This handout follows a nanobody, a small single-domain antibody, as its residues are replaced and its fit to one target is judged again each time. The target is a polymerase nucleotidyl transferase domain-containing protein, from a family of enzymes that transfer nucleotides. The poses and outcomes described here are all computed, not measured, and real binding may look different. Residues are numbered sequentially along each chain shown.

The target's sequence is: MRDIGREDLLKELAALQPILERDGVFHMQLFGSRARGDNRADSDVDVLIDVDPDRKFSLFDMAGVYGHIEDRLGLESSVVVRRYTPDDFIDRILLDAIPVF

The starting nanobody's sequence is: QVQLQESGGGLVQAGGSLRLSCAASRSIRSIIIVNWYRQPPGMQRELVATIVGGSFTKYADSVKGRFTISRDRARNTVYLQMNSLKPEDTGVYYCNAIEVFYPSGSYDSYWGQGTQVTVSS

Co-folded model of the target and the binder:
Amino acid sequence: MRDIGREDLLKELAALQPILERDGVFHMQLFGSRARGDNRADSDVDVLIDVDPDRKFSLFDMAGVYGHIEDRLGLESSVVVRRYTPDDFIDRILLDAIPVF
Amino acid sequence: QVQLQESGGGLVQAGGSLRLSCAASRSIRSIIIVNWYRQPPGMQRELVATIVGGSFTKYADSVKGRFTISRDRARNTVYLQMNSLKPEDTGVYYCNAIEVFYPSGSYDSYWGQGTQVTVSS
Repeated sequence: MRDIGREDLLKELAALQPILERDGVFHMQLFGSRARGDNRADSDVDVLIDVDPDRKFSLFDMAGVYGHIEDRLGLESSVVVRRYTPDDFIDRILLDAIPVF
Repeated sequence: QVQLQESGGGLVQAGGSLRLSCAASRSIRSIIIVNWYRQPPGMQRELVATIVGGSFTKYADSVKGRFTISRDRARNTVYLQMNSLKPEDTGVYYCNAIEVFYPSGSYDSYWGQGTQVTVSS
């Protein structure tokens, strides 16, 4: 997966939707260098997620987001949860974010 | 099997700082959750801090604002930076790593031997 291009990355991330929705993740966006297209081959996969506020989102659910992404792609990831993150940081993320699901 | 080696404990005056390290014996990409626990003298072991993945952190209320957990995944090491130490922070500090296997969600848990932290007034 080290040489994955942006379009293939988006497809691989989208394939995780059924698994992640079971854990309460209902939106995902790709951001950072891989969304901009200026990444290195070993750059992290940066994702912004929205989680269902009406169900528990445990530490194991959070670990699941990292785990499923990294297992499928063979790359490290950074996961930002929208509702746990200050609005000014979210505004910066959204400048280059690309919807996945 | 993963072995964990804690270091950085010692004797320190109240108000001082220590940085604990927890080094893993091998590359541990699948270790997604790392915890620091502490056991004060004569008390039960208590959770102090958690890091999930590379960046998601949680803290016990008693240490918020004073302690910082961080992780260097390239070096397979987790740190606990402890500032503004108090005598009540005295105890044996343990590193706990949880390796989670996906997609199944099965896991293994590993513990270090502990490192003593003593904060004198």

In the predicted complex, the starting design sits mainly against helical parts of the target, which offer a nonpolar patch (L59, F60, M62, A63) with Y66 beside it and the acidic residues E70 and D71 nearby. All three of the binder's variable loops take part. From CDR1, I32 and I33 lie against A63, and I33 also reaches F60. From CDR2, V52 covers M62, A63 and Y66, F56 nestles among L59, M62 and Y84, T50 and K58 rest on L59, and S55 hydrogen-bonds to Y66. From CDR3, I98 meets F60, while Y102 lies along G64, G67, H68 and D71 and its side chain hydrogen-bonds to the backbone of A63 and G64. Outside the loops, the framework residue R73 forms a salt bridge with E70 and also rests on E76. This design is the first baseline, and each variant is compared with the best design so far.

What happens when two aromatic residues change together, F56Y in CDR2 and Y102N in CDR3? F56 sits among the target's L59, M62 and Y84, and Y102 combines broad contact around G67 with hydrogen bonds to the backbone of A63 and G64. The variant scores far below the baseline, which stays as it is. The model no longer settles on a pose, so there are no new contacts to read. One likely factor is that N102 has no aromatic ring to cover the surface Y102 covered, but the pair doesn't show which replacement matters more.

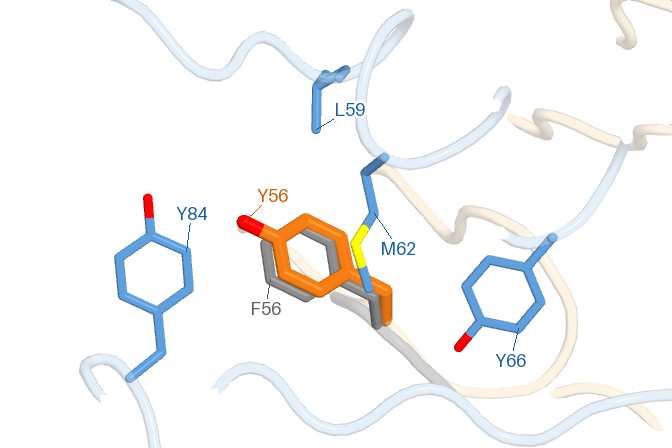
Close-up of F56Y laid onto the earlier design's pose, with the old side chain in gray, the new one in orange and the target's L59, M62, Y66 and Y84 in blue. Here and below, any dashes link polar atoms that lie close in one sampled model; only those that persist from model to model count as bonds in the text.

Can F56 give way to a flexible nonpolar side chain, F56M, while I32E puts a negative charge in CDR1? I32 rests on the target's A63, and F56 still fills its place by L59, M62 and Y84. This variant also lands far below the baseline and is not carried forward. Again the predicted pose is too uncertain to give contacts. A charged E32 probably suits nonpolar A63 poorly, though the loss of the ring at position 56 could contribute as well.

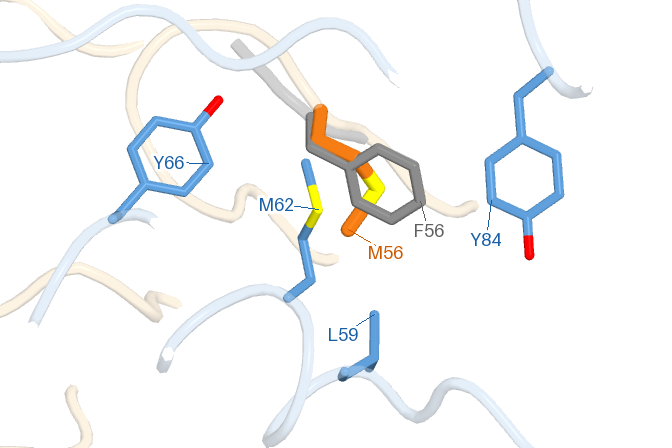
Close-up of F56M laid onto the earlier design's pose, with the target's L59, M62, Y66 and Y84.

Would a larger aromatic residue do better in CDR3? Here Y102W is paired with G54S in CDR2. Y102 has the contacts and backbone hydrogen bonds already described, while G54 only grazes the target's Y66. The variant scores below the baseline, so the baseline holds. W102 still lies against A63, G64, G67 and H68, but the hydrogen bonds to the backbone of A63 and G64 are gone, as is the contact with D71. S54, for its part, gains a side-chain hydrogen bond to the backbone of S77. Tryptophan lacks tyrosine's hydroxyl, which may explain why a broad ring alone is not enough.

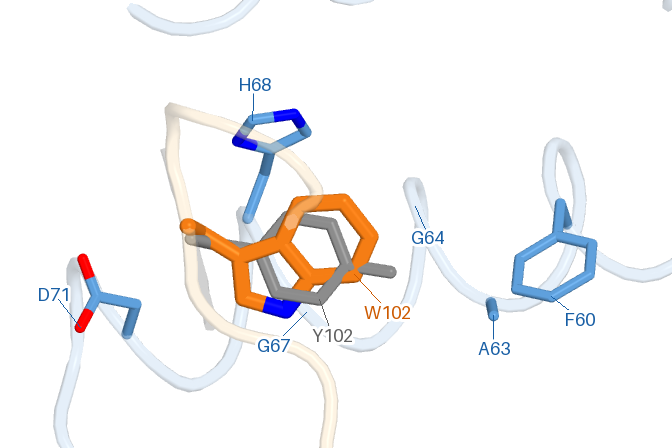
Close-up of Y102W, with the target's F60, A63, G64, G67, H68 and D71.

What if Y102W comes instead with I98P, also in CDR3? I98 lies against the target's F60, and Y102 plays the same part as before. The result is far below the baseline, which is kept. This time no dependable pose emerges. Since W102 kept a readable interface in the previous variant, P98 may account for much of the extra drop, perhaps because it offers F60 less nonpolar surface than isoleucine.

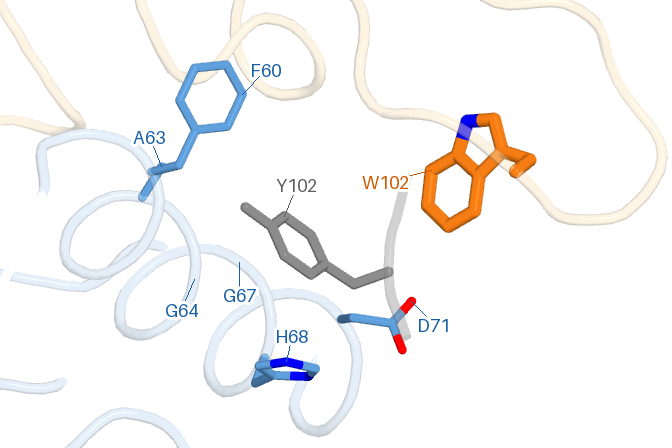
Close-up of Y102W laid onto the earlier design's pose, with the target's F60, A63, G64, G67, H68 and D71.

Does one more carbon help a valine? V34L in CDR1 and V52L in CDR2 put the question twice. V34 has no steady contact with the target, whereas V52 covers M62, A63 and Y66. The variant scores below the baseline and is set aside. L52 keeps all three contacts and adds a hydrogen bond from its own backbone to Y66; R29 gains a salt bridge with D71, and S30 now meets Y66 and hydrogen-bonds to its backbone. Against that, I32 loses A63, F56 loses Y84 and K58 loses L59. With gains and losses this mixed, the contacts don't explain the lower score.

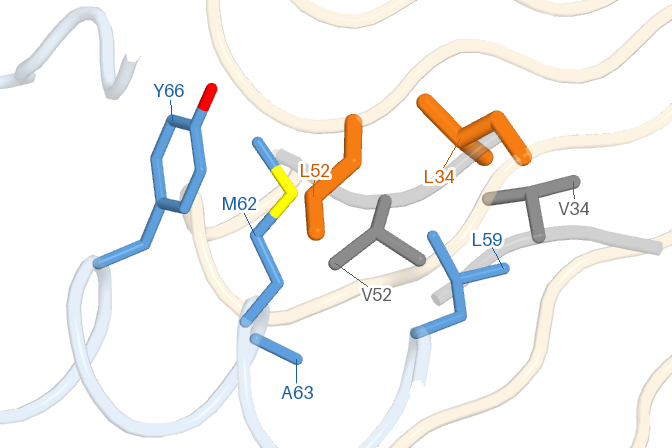
Close-up of V52L and V34L, with the target's L59, M62, A63 and Y66.

Can a longer polar side chain reach further from CDR2? In this variant S55N is joined by R29S in CDR1. S55 hydrogen-bonds to the target's Y66, and R29 makes only slight contact with E70. The variant scores above the baseline and becomes the new one. N55 keeps the bond to Y66, rests on S78 and adds a side-chain hydrogen bond to the backbone of V79, so it now engages a strand of the target. V100 gains contact with F60, while F56 and K58 lose L59. Asparagine's larger polar group probably helps it make the added contacts; S29 touches E70 as lightly as R29 did, and its share of the gain is unknown.

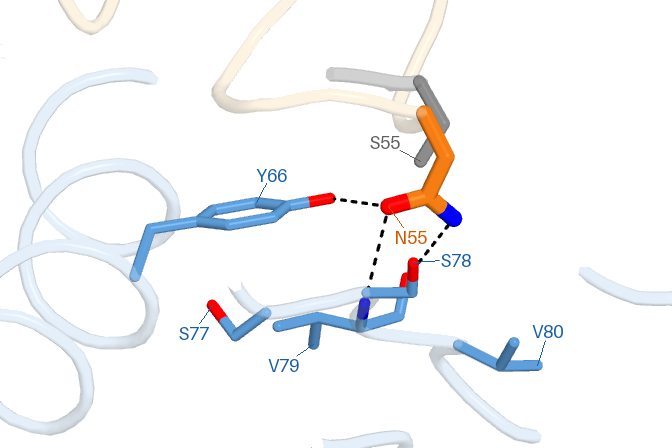
Close-up of S55N, with the target's Y66, S77, S78, V79 and V80.

How much freedom is there in the isoleucines of CDR1? The replacements are I32M and I33T. In the current baseline, I32 rests on the target's A63, and I33 on L59, F60 and A63. The variant falls far below the baseline, which remains in place. No reliable pose is predicted for it. Threonine is smaller and more polar than isoleucine, so T33 may cover the nonpolar patch less well, but the effect of M32 can't be separated from it.

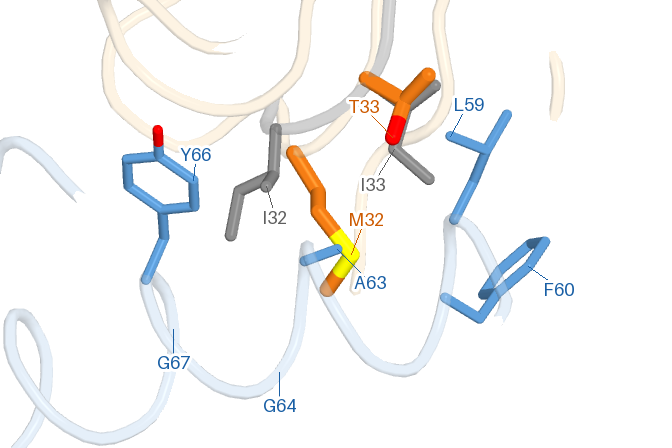
Close-up of I32M and I33T laid onto the earlier design's pose, with the target's L59, F60, A63, G64, Y66 and G67.

What do two small nonpolar changes do, K58V in CDR2 and V100I in CDR3? K58 now has only a glancing contact with the target's L59, and V100 lies against F60. The variant scores above the baseline and takes its place. V58 touches L59 as lightly as lysine did, and I100 keeps its contact with F60. Elsewhere, F56 regains L59 and Y102 meets D71. An uncharged side chain may suit the surroundings of L59 better than lysine, but the two replacements came together and either could be behind the gain.

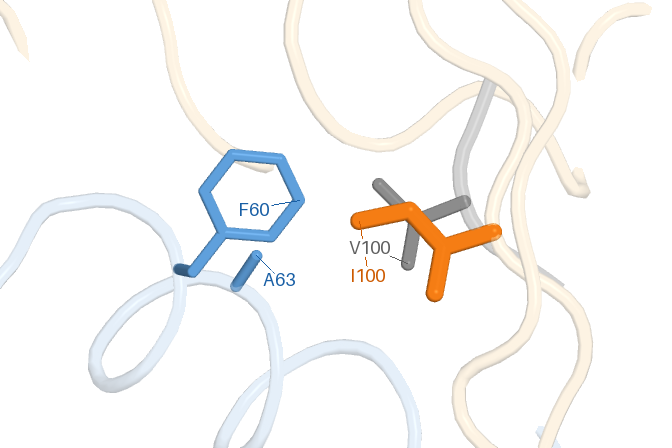
Close-up of V100I, with the target's F60 and A63.

Are both CDR3 tyrosines needed? Y102H and Y107L replace them at once. Y102 hydrogen-bonds to the backbone of the target's A63 and G64 and lies along G64, G67, H68 and D71, while Y107 rests on F60. The outcome is far below the baseline, so neither replacement is kept. The model can't place this variant with confidence. Both changes remove a large ring bearing a hydroxyl, a plausible loss at this surface, although the variant doesn't divide the damage between them.

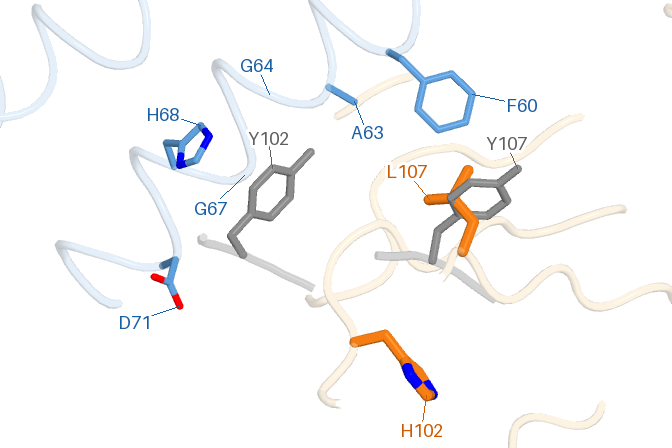
Close-up of Y102H and Y107L laid onto the earlier design's pose, with the target's F60, A63, G64, G67, H68 and D71.

What if position 100 goes back to valine, I100V, while CDR1 is trimmed by I31A? I31 has no steady contact with the target, and I100 rests on F60. This variant scores above the baseline and becomes the next one. A31 lightly touches A63 and G67, and V100 meets A63 as well as F60. S30 gains the most: it rests on Y66 and hydrogen-bonds to E70 through both its backbone and its side chain. In exchange, I32 and I33 lose A63, and Y102 loses its hydrogen bond to the backbone of A63. The smaller A31 may leave S30 more room to approach, though the new V100 could also contribute.

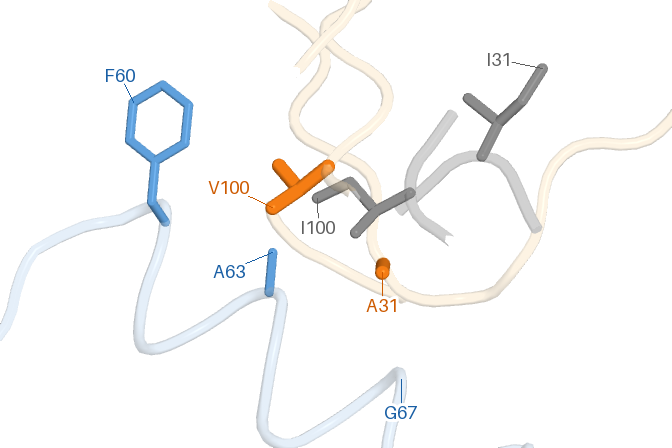
Close-up of I100V and I31A, with the target's F60, A63 and G67.

Does a negative charge work in the middle of CDR2? F56E is tried alongside V100I. F56 now lies against the target's M62, Y66 and Y84, with a hydrogen bond from its backbone to Y66, and V100 rests on F60 and A63. The variant scores far below the baseline, which does not change. Its pose is too uncertain to interpret. Isoleucine at position 100 was part of an earlier baseline, so E56 is the more likely problem, since a charged side chain is a poor match for largely nonpolar and aromatic neighbors.

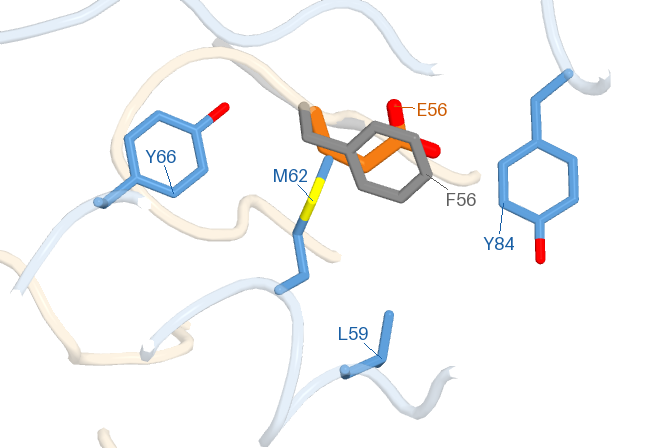
Close-up of F56E laid onto the earlier design's pose, with the target's L59, M62, Y66 and Y84.

What does V100I do beside a milder partner, G54S? G54 only skims the target's Y66, and V100 meets F60 and A63. The variant scores level with the baseline, and the baseline is retained. S54 forms a side-chain hydrogen bond to the backbone of S77, while I100 keeps F60 but loses A63. A polar contact gained and a nonpolar one lost may roughly cancel out.

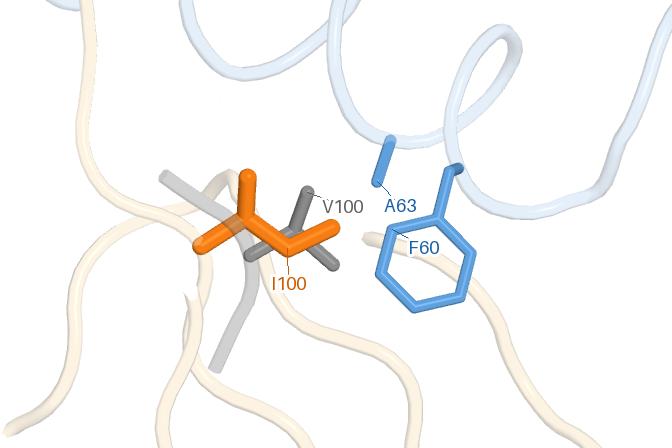
Close-up of V100I, with the target's F60 and A63.

Is asparagine still worth having at position 55? N55S takes it back to serine, together with V52L in the same loop. N55 hydrogen-bonds to the target's Y66 and to the backbone of V79, and rests on Y66 and S78. V52 covers L59, M62, A63 and Y66 and hydrogen-bonds to Y66 through its backbone. The variant scores far below the baseline and is dropped. S55 has no steady contact left, and L52 loses both L59 and its backbone hydrogen bond. S30 loses its contact with E70, and F56 loses Y84 and its backbone bond to Y66. I33 gains A63, and R71 forms a salt bridge with E76, but these don't make up the difference. The shorter S55 probably can't replace what N55 does, and L52 may add to the harm.

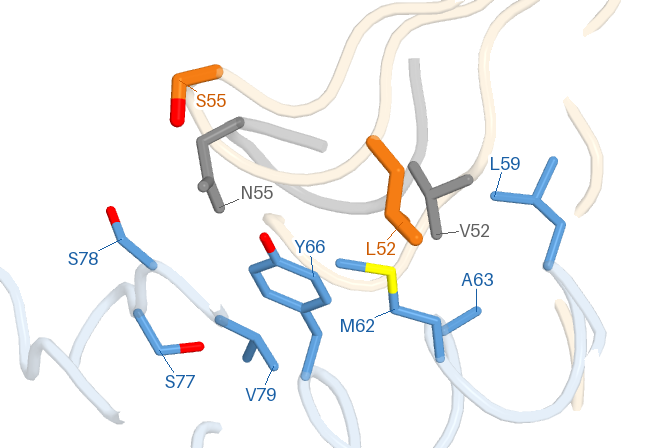
Close-up of V52L and N55S, with the target's L59, M62, A63, Y66, S77, S78 and V79.

Could a nonpolar side chain serve at position 55? N55I is paired with Y107F in CDR3. N55 makes the hydrogen bonds and contacts just described, and Y107 rests on the target's F60. The score is far below the baseline, which stays. I55 still lies against S78, but both hydrogen bonds are gone; F107 keeps its contact with F60. F56 loses Y66 entirely, and R73 loses its salt bridge with E70, while I33 and Y102 each gain A63. Isoleucine has no polar group to replace asparagine's hydrogen bonds, which is the likeliest reason, though a cost from F107 can't be excluded.

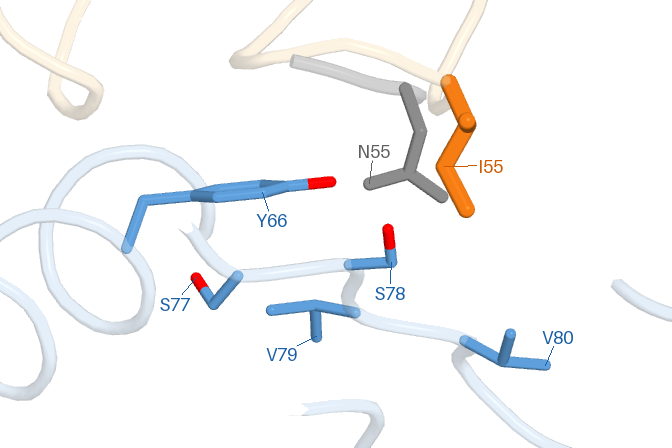
Close-up of N55I, with the target's Y66, S77, S78, V79 and V80.

If a negative charge does badly at position 56, does a positive one do better? F56R comes with G53N, also in CDR2. F56 has M62, Y66 and Y84 of the target around it, and G53 makes only slight contact with Y66. This variant, too, scores far below the baseline, and the baseline is unchanged. No trustworthy contacts can be listed. Arginine, like glutamate, brings charge to a mostly nonpolar and aromatic setting, which may be the trouble, but the larger N53 is untested on its own.

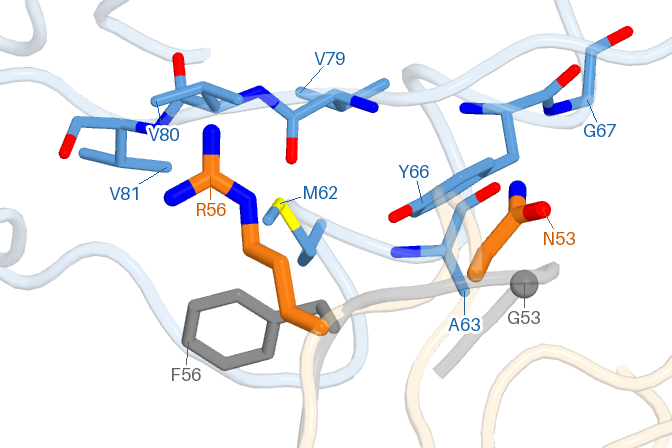
Close-up of F56R and G53N laid onto the earlier design's pose, with the target's M62, A63, Y66, G67, V79, V80 and V81.

And what of N55L, together with the bulky I98W? N55 still holds the target's Y66 and the backbone of V79, and I98 rests on F60. The variant scores far below the baseline and goes no further. The predicted pose is again unreliable. Like isoleucine, leucine can't form asparagine's side-chain hydrogen bonds, so L55 is a reasonable suspect; the much larger W98 is another.

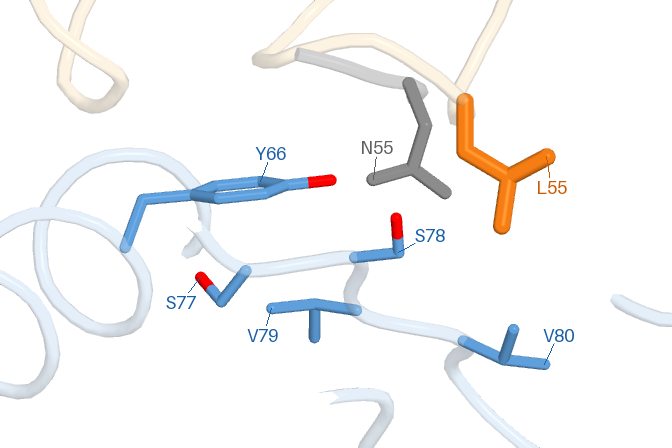
Close-up of N55L, with the target's Y66, S77, S78, V79 and V80.

How much does the hydroxyl of Y102 matter? Y102F removes it, while G53L adds bulk in CDR2. In this baseline, Y102 hydrogen-bonds to the backbone of the target's G67 and rests on G67, H68 and D71, and G53 just brushes Y66. The variant scores far below the baseline, so the baseline stands. The model finds no firm pose. Phenylalanine keeps the ring but can't make the hydrogen bond, which fits the drop, yet L53 may be equally to blame.

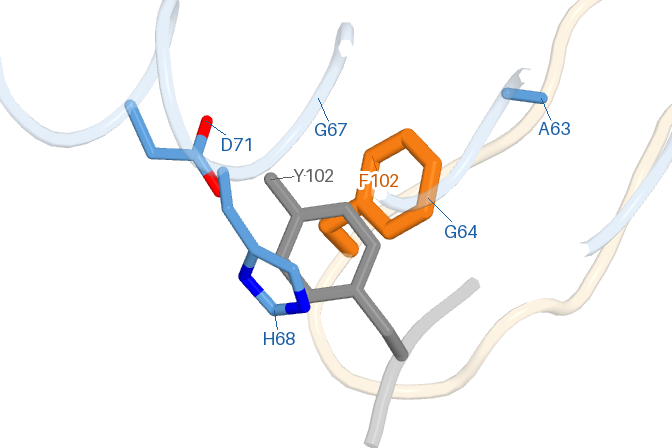
Close-up of Y102F, with the target's A63, G64, G67, H68 and D71.

What if Y102 loses its ring altogether, in Y102P, while A31V enlarges CDR1 again? A31 lightly touches the target's A63 and G67, and Y102 has the role just described. The variant scores far below the baseline and is not adopted. P102 still rests on G67 and H68 but loses D71 and the hydrogen bond to G67. V31 has no steady contact, and S30 loses Y66 and both hydrogen bonds to E70. Proline lacks both ring and hydroxyl, while the bulkier V31 may crowd S30; the two effects can't be separated.

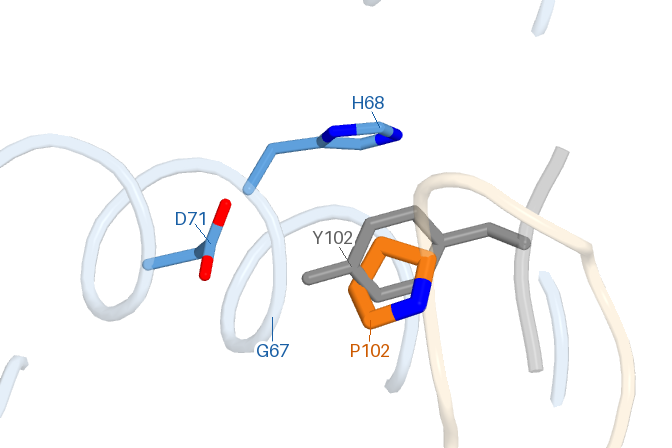
Close-up of Y102P, with the target's G67, H68 and D71.

The overall best is therefore the variant that brought in A31 and restored V100. It differs from the starting design by R29S, I31A, S55N and K58V, scores far above it, and has a confidently predicted interface.

The final nanobody's sequence is: QVQLQESGGGLVQAGGSLRLSCAASRSISSAIIVNWYRQPPGMQRELVATIVGGNFTVYADSVKGRFTISRDRARNTVYLQMNSLKPEDTGVYYCNAIEVFYPSGSYDSYWGQGTQVTVSS

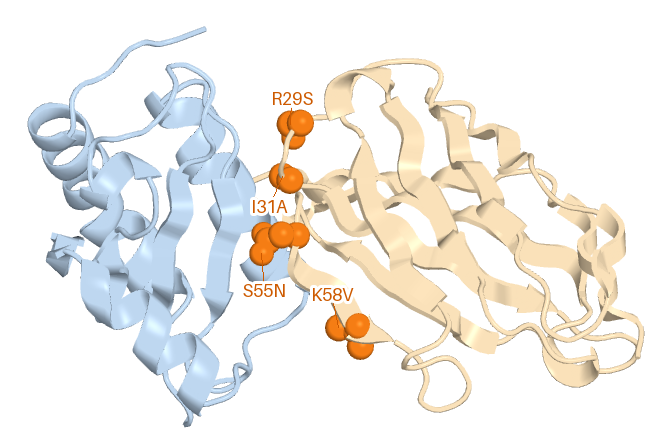
The whole final complex, with the target in pale blue, the binder in pale orange and the side chains that differ from the start shown as orange spheres.

So what does this target want from a binder? The predictions favor a nonpolar center with polar contacts around it. At position 56, phenylalanine is the choice to keep: tyrosine, methionine, glutamate and arginine all coincide with large drops, though each came with a partner. I33, V52, I98 and V100 supply nonpolar contact with the target's L59, F60, M62 and A63. Leucine at position 52 appears only in lower-scoring pairs, and proline and tryptophan at position 98 only in much lower ones. Position 100 is more forgiving, accepting valine or isoleucine.

At position 55, the predictions favor asparagine, whose side chain can hydrogen-bond to Y66 and the backbone of V79. Serine does less, and the nonpolar replacements fare badly in their pairs. At position 102, tyrosine is the safest choice, since it offers both an aromatic ring and a hydroxyl; every replacement tried there goes with a lower score, even if no variant tests one alone. Y107 also looks worth keeping, with less certainty. A small residue at position 31 seems to help S30 reach Y66 and E70, and R73, never replaced here, forms salt bridges with the acidic E70 and E76.

The main things to avoid, then, are charge at position 56, loss of the polar side chain at position 55, and loss of the ring or hydroxyl at position 102. Bulk at position 53 is a weaker caution, because it was only tried beside changes that could be harmful themselves.